The target was a bacterial CheY-like response regulator receiver domain protein.

Target sequence: MRRKTMNILVIEDDEDKSKKIEEFISLEFPAANVQLAKSLNSGLKALIAGSEVLDIVLVDMSMPTYDISQQEPSGGAPESFAGRELLAQMRLRSINVPTIVVTMFDSFGETPKRVSLEQLIADLKSRYSPPFKGFVYYNSAQEGWRSALKQLIAESNALARK

Starting nanobody, numbered sequentially rather than by an antibody scheme: QVQLQESGGGLVQPGGSLRLSCAASGSIFRDNIMGWYRQTPGNQRELVATILDDGFTFYADSLKGRFTISRENAENTVYLQMNSLKPEDTAIYYCKYLLLDDRFDLYDYWGQGTQVTVSS

All structures and effects on binding here were computational predictions, not measurements.

The first mutant, F58L in the nanobody's CDR2, was predicted to be very harmful. F58 had rested against target A49, G50, V53 and L54, and with leucine there the complex could not be modelled reliably. Leucine is also hydrophobic, so this patch probably needed the breadth of a flat ring.

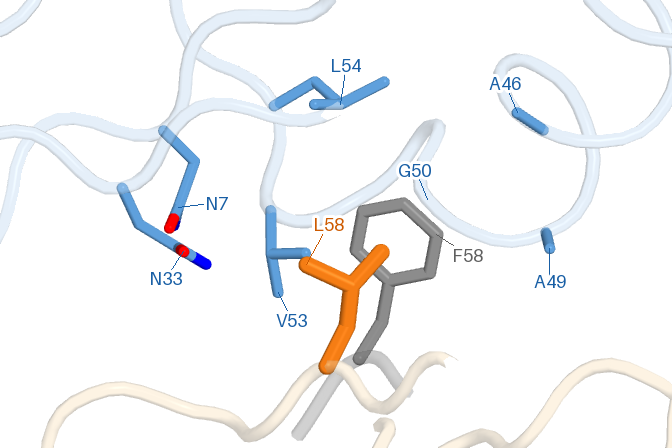
F58L near target A49, G50, V53 and L54, with the old side chain gray, the new one orange and target residues blue. The close-ups each come from a single predicted structure, whose polar contacts are dashed; the text follows the consensus of the predictions, so the two can differ.

D102R, in CDR3, was predicted to be helpful. The aspartate had only grazed target Y66, whereas arginine lay against it and formed a salt bridge with target E72. A longer, positive side chain apparently suited this acidic loop, and the mutant became the current lead.

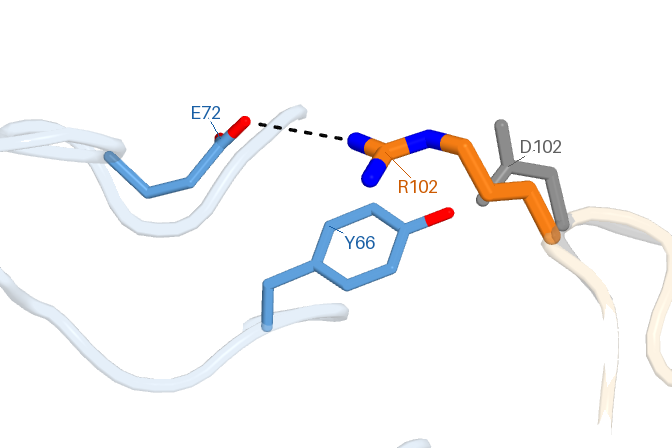
D102R with target Y66 and E72.

Pairing L52F in CDR2 with L100H in CDR3 was predicted to be strongly harmful, and gave no dependable binding mode. Both leucines had sat on one target helix, L52 against K45, A46 and A49, and L100 against L44, K45 and I48. A ring may have crowded the first spot, or histidine may have been too polar for the second.

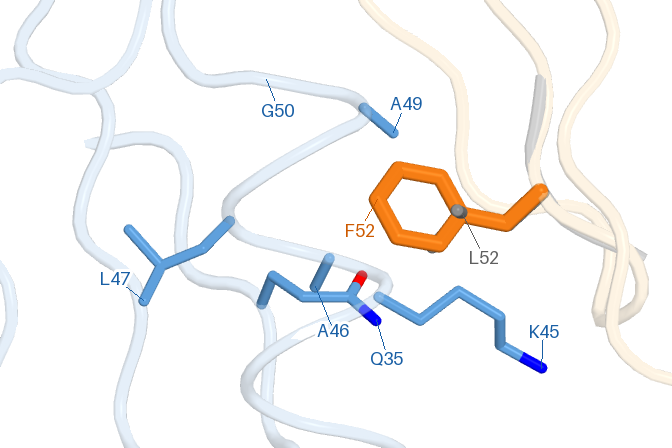
L52F laid onto the earlier design's pose, near target K45, A46 and A49.

On its own, the CDR3 swap F104I was predicted to be very harmful. F104 had covered target L40, N41, L44 and Q89, and its backbone had hydrogen-bonded to R93. Isoleucine merely brushed Q89. Binder I33 also lost target K45, and binder L100 lost L44 and I48. New contacts from binder Y37 and F56 evidently did not make up for this wider loosening.

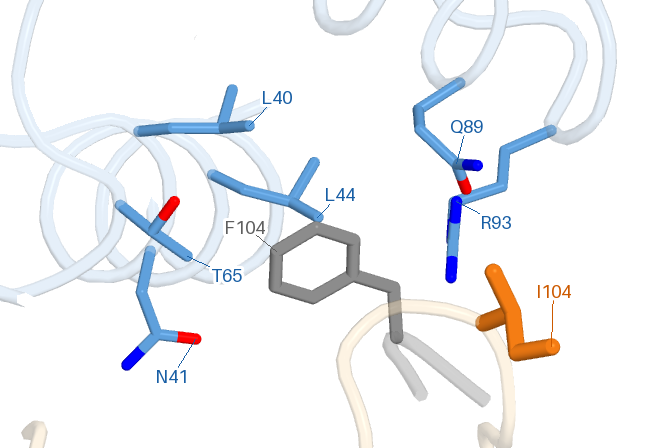
F104I with target L40, N41, L44, Q89 and R93.

The CDR2 swap T50R was predicted to be severely harmful. Threonine had fitted against target A49 and hydrogen-bonded to its backbone, while the arginine mutant could not be placed with confidence. So close an approach to the helix probably left no room for a long, charged side chain.

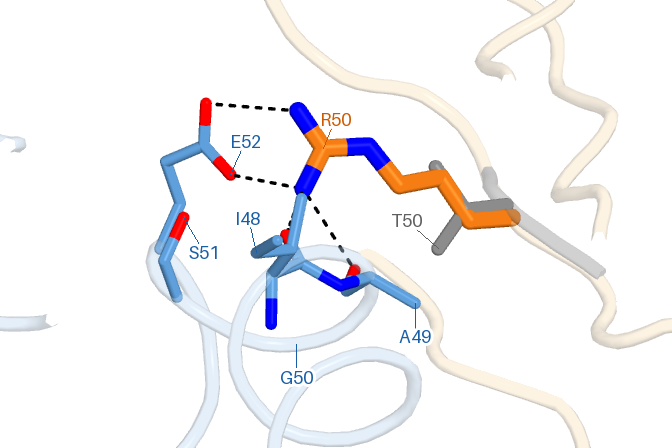
T50R near target I48, A49 and G50.

Two CDR2 swaps together, D53S and F56I, were predicted to be helpful. Serine gave up the aspartate's salt bridge to target K45, while isoleucine kept the contact with target Q35. Nearby, the backbone of binder T57 gained a hydrogen bond to Q35, and binder F58 extended onto Q35 and A46. The loop may have settled better against the target's strand, though neither swap could be credited alone. Both joined the current lead.

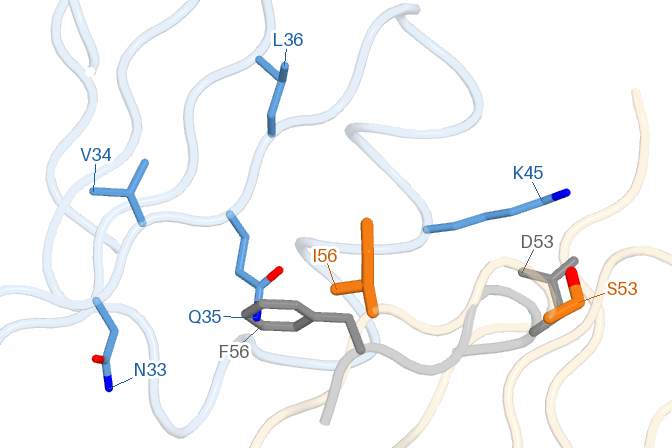
D53S and F56I with target Q35, L36 and K45.

I33L in CDR1 plus Y59L in CDR2 was predicted to be highly harmful, leaving no trustworthy model of the complex. I33 had pressed against target K45, I48 and A49, whereas Y59 had hardly reached V53. Altered branching at position 33 was a plausible cause, but the tyrosine may have supported the nanobody's own structure.

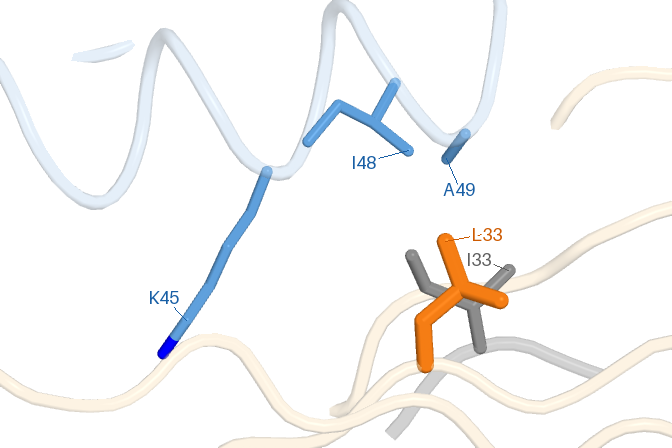
I33L with target K45, I48 and A49.

T57I, in CDR2, was predicted to be harmless. Both residues hydrogen-bonded to target Q35 through their backbone, which probably explained why the side chain mattered little. The current lead kept its threonine.

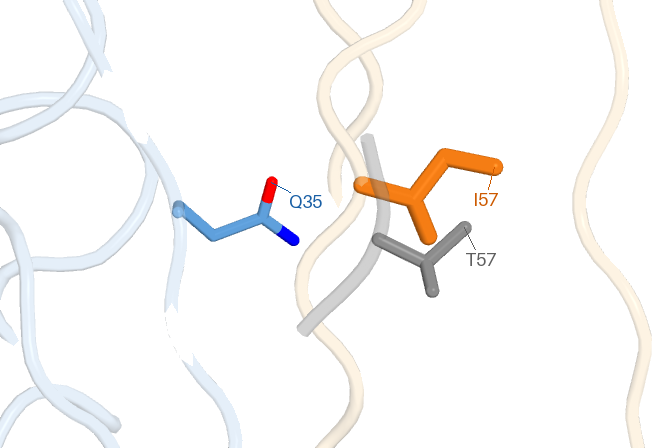
T57I beside target Q35.

The prediction for D108E in CDR3 was harmless as well. Neither acid made a lasting contact with the target, so the extra length had little to act on. The swap was not kept.

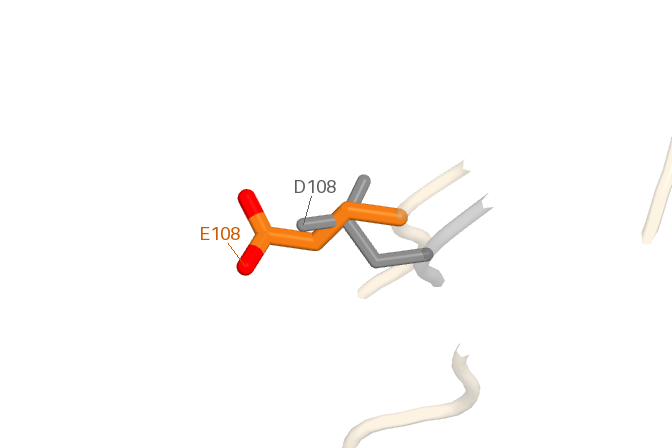
D108E, with no target residue close enough to be drawn.

Combining L100E and F104G in CDR3 was predicted to be very harmful. Glutamate formed a salt bridge with target K45, but gave up leucine's contacts with L44 and I48. Glycine kept none of F104's hold on target L40, L44, Q89 and R93, and binder L106 came away from I48. One charge pair was apparently poor compensation for so much nonpolar contact, although the two swaps' effects could not be separated.

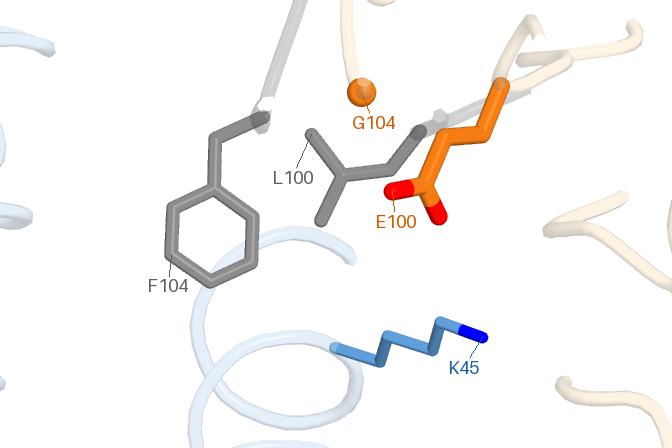
L100E and F104G near target K45, with the old binder laid onto the new pose.

For L52T in CDR2, the prediction was helpful. Leucine had touched target K45, A46 and A49, and threonine kept only K45. However, binder S53 gained a hydrogen bond to K45, binder D31 leaned against that lysine, and binder R30 formed a salt bridge with target E72. Binder L100 meanwhile lost K45 and I48. The smaller side chain may have let the loops reseat around the lysine, which would also fit the earlier result with phenylalanine here. This mutant became the current lead.

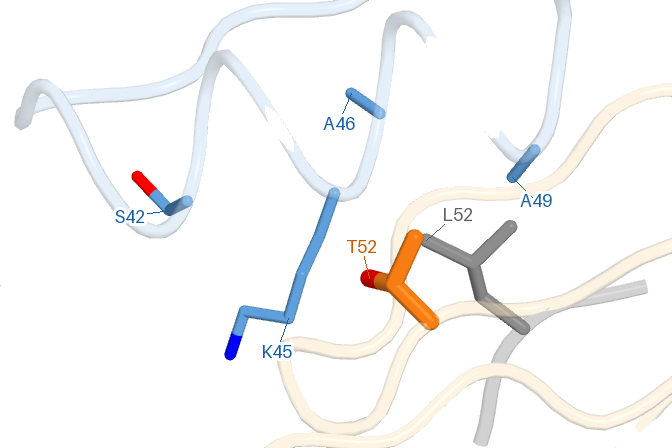
L52T with target S42, K45, A46 and A49.

F58R in CDR2 with R102L in CDR3 was predicted to be strongly harmful, and no reliable arrangement emerged. By then F58 spanned target Q35, A46, A49, G50, V53 and L54, a mostly nonpolar surface ill suited to a charge. Leucine at 102 could not maintain the salt bridge to target E72 either, so both swaps may have contributed.

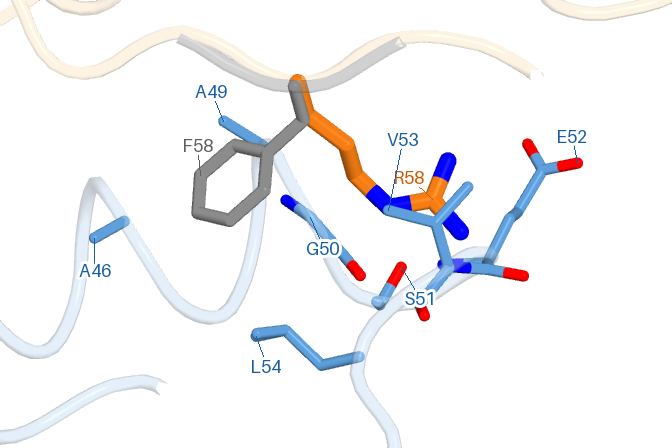
F58R laid onto the earlier design's pose, near target A49, G50, V53 and L54.

The CDR1 swap R30Y was predicted to be harmless. Arginine's salt bridge to target E72 disappeared, and tyrosine found no stable partner. That bridge seemed dispensable, perhaps because binder R102 already paired with the same glutamate. The current lead retained R30.

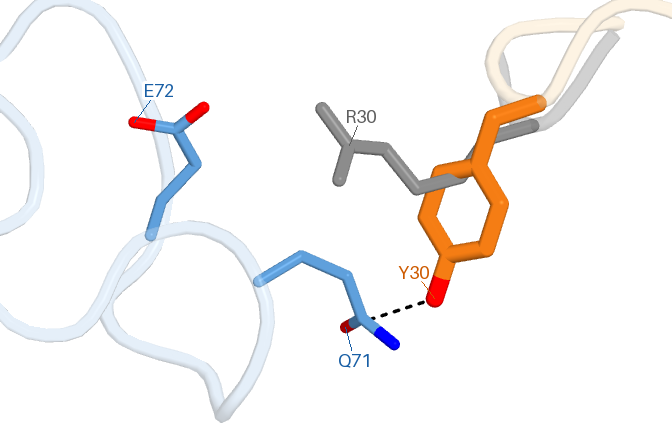
R30Y near target Q71 and E72.

R30G in CDR1 together with F58D in CDR2 was predicted to be severely harmful, with no credible complex. Glycine removed the bridge to target E72, and aspartate put a charge where the ring had covered the patch around target A49 and V53. Since R30 had tolerated tyrosine and F58 had not tolerated even leucine, F58D was the likelier cause, though glycine could also have loosened CDR1.

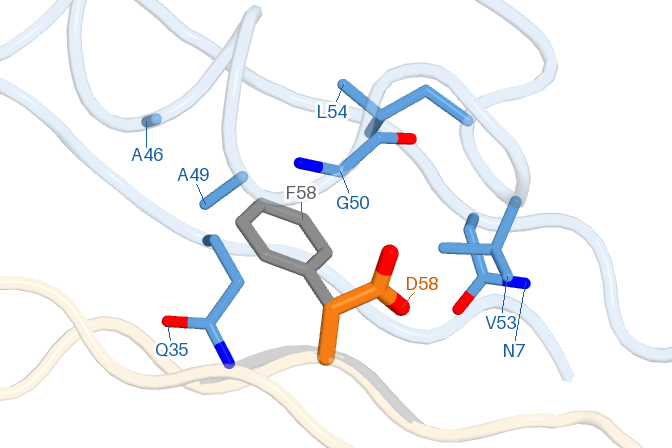
F58D laid onto the earlier design's pose, near target A46, A49, V53 and L54.

In CDR3, L98F plus F104V was predicted to be harmless. Position 98 lost only a glancing contact with target I48. Valine gave up F104's contacts and met target L92 instead. Binder D31 and Y37 gained hydrogen bonds to target N41 and E52 respectively, binder L100 traded L44 for K45, and binder L106 lost I48. The contacts did not clearly explain why this was tolerated when F104I was not, though both the starting lead and the accompanying swap differed. Neither swap was kept.

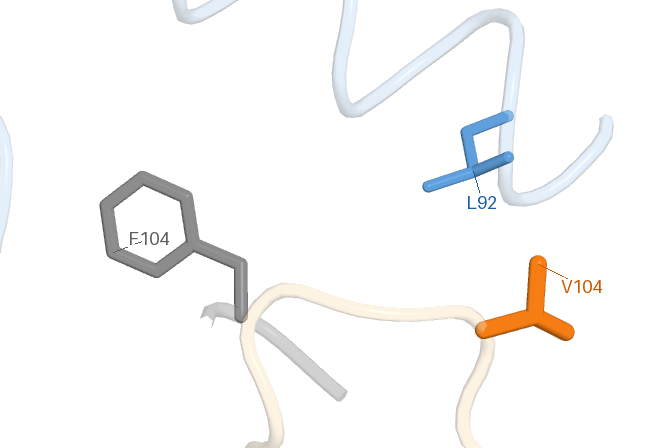
F104V beside target L92, with the old binder laid onto the new pose.

The best design carried L52T, D53S, F56I and D102R. Its interface was modelled with confidence, and it was predicted to bind far better than the starting nanobody.

Final sequence: QVQLQESGGGLVQPGGSLRLSCAASGSIFRDNIMGWYRQTPGNQRELVATITSDGITFYADSLKGRFTISRENAENTVYLQMNSLKPEDTAIYYCKYLLLDRRFDLYDYWGQGTQVTVSS

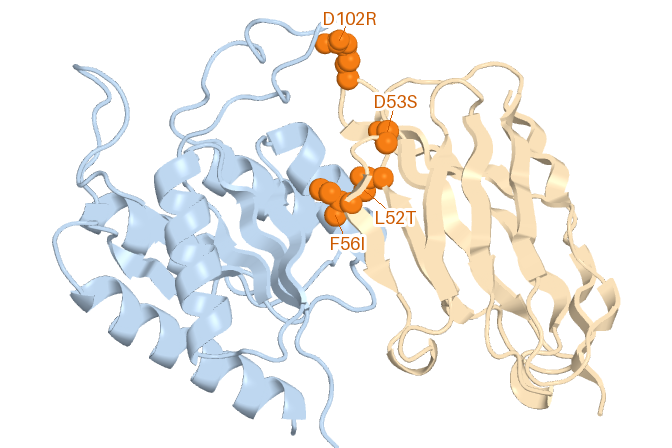
The final complex, with the target pale blue, the binder pale orange and side chains that differ from the start as orange spheres.

Overall, the predictions favored close, largely nonpolar coverage of the target helix running from L40 to G50. On the binder, that meant an aromatic ring at 58 over target A49, G50, V53 and L54, and a compact threonine at 50 bonded to the A49 backbone. Binder I33, L100 and L106 covered target L44, K45 and I48, although none was varied alone. Phenylalanine at 104 was the safer choice against target L40, L44 and Q89, but valine was tolerated alongside L98F.

Around this core, the predictions favored a small residue at binder position 52, the S53 and I56 pair, and a positive side chain at 102 facing target E72. Target K45 ended up surrounded by binder D31, T52, S53 and D54, while binder positions 30, 57 and 108 each tolerated a substitution. The changes to avoid were removing the ring at 58, adding bulk at 50 and probably 52, and trading CDR3's hydrophobic contacts for a single salt bridge.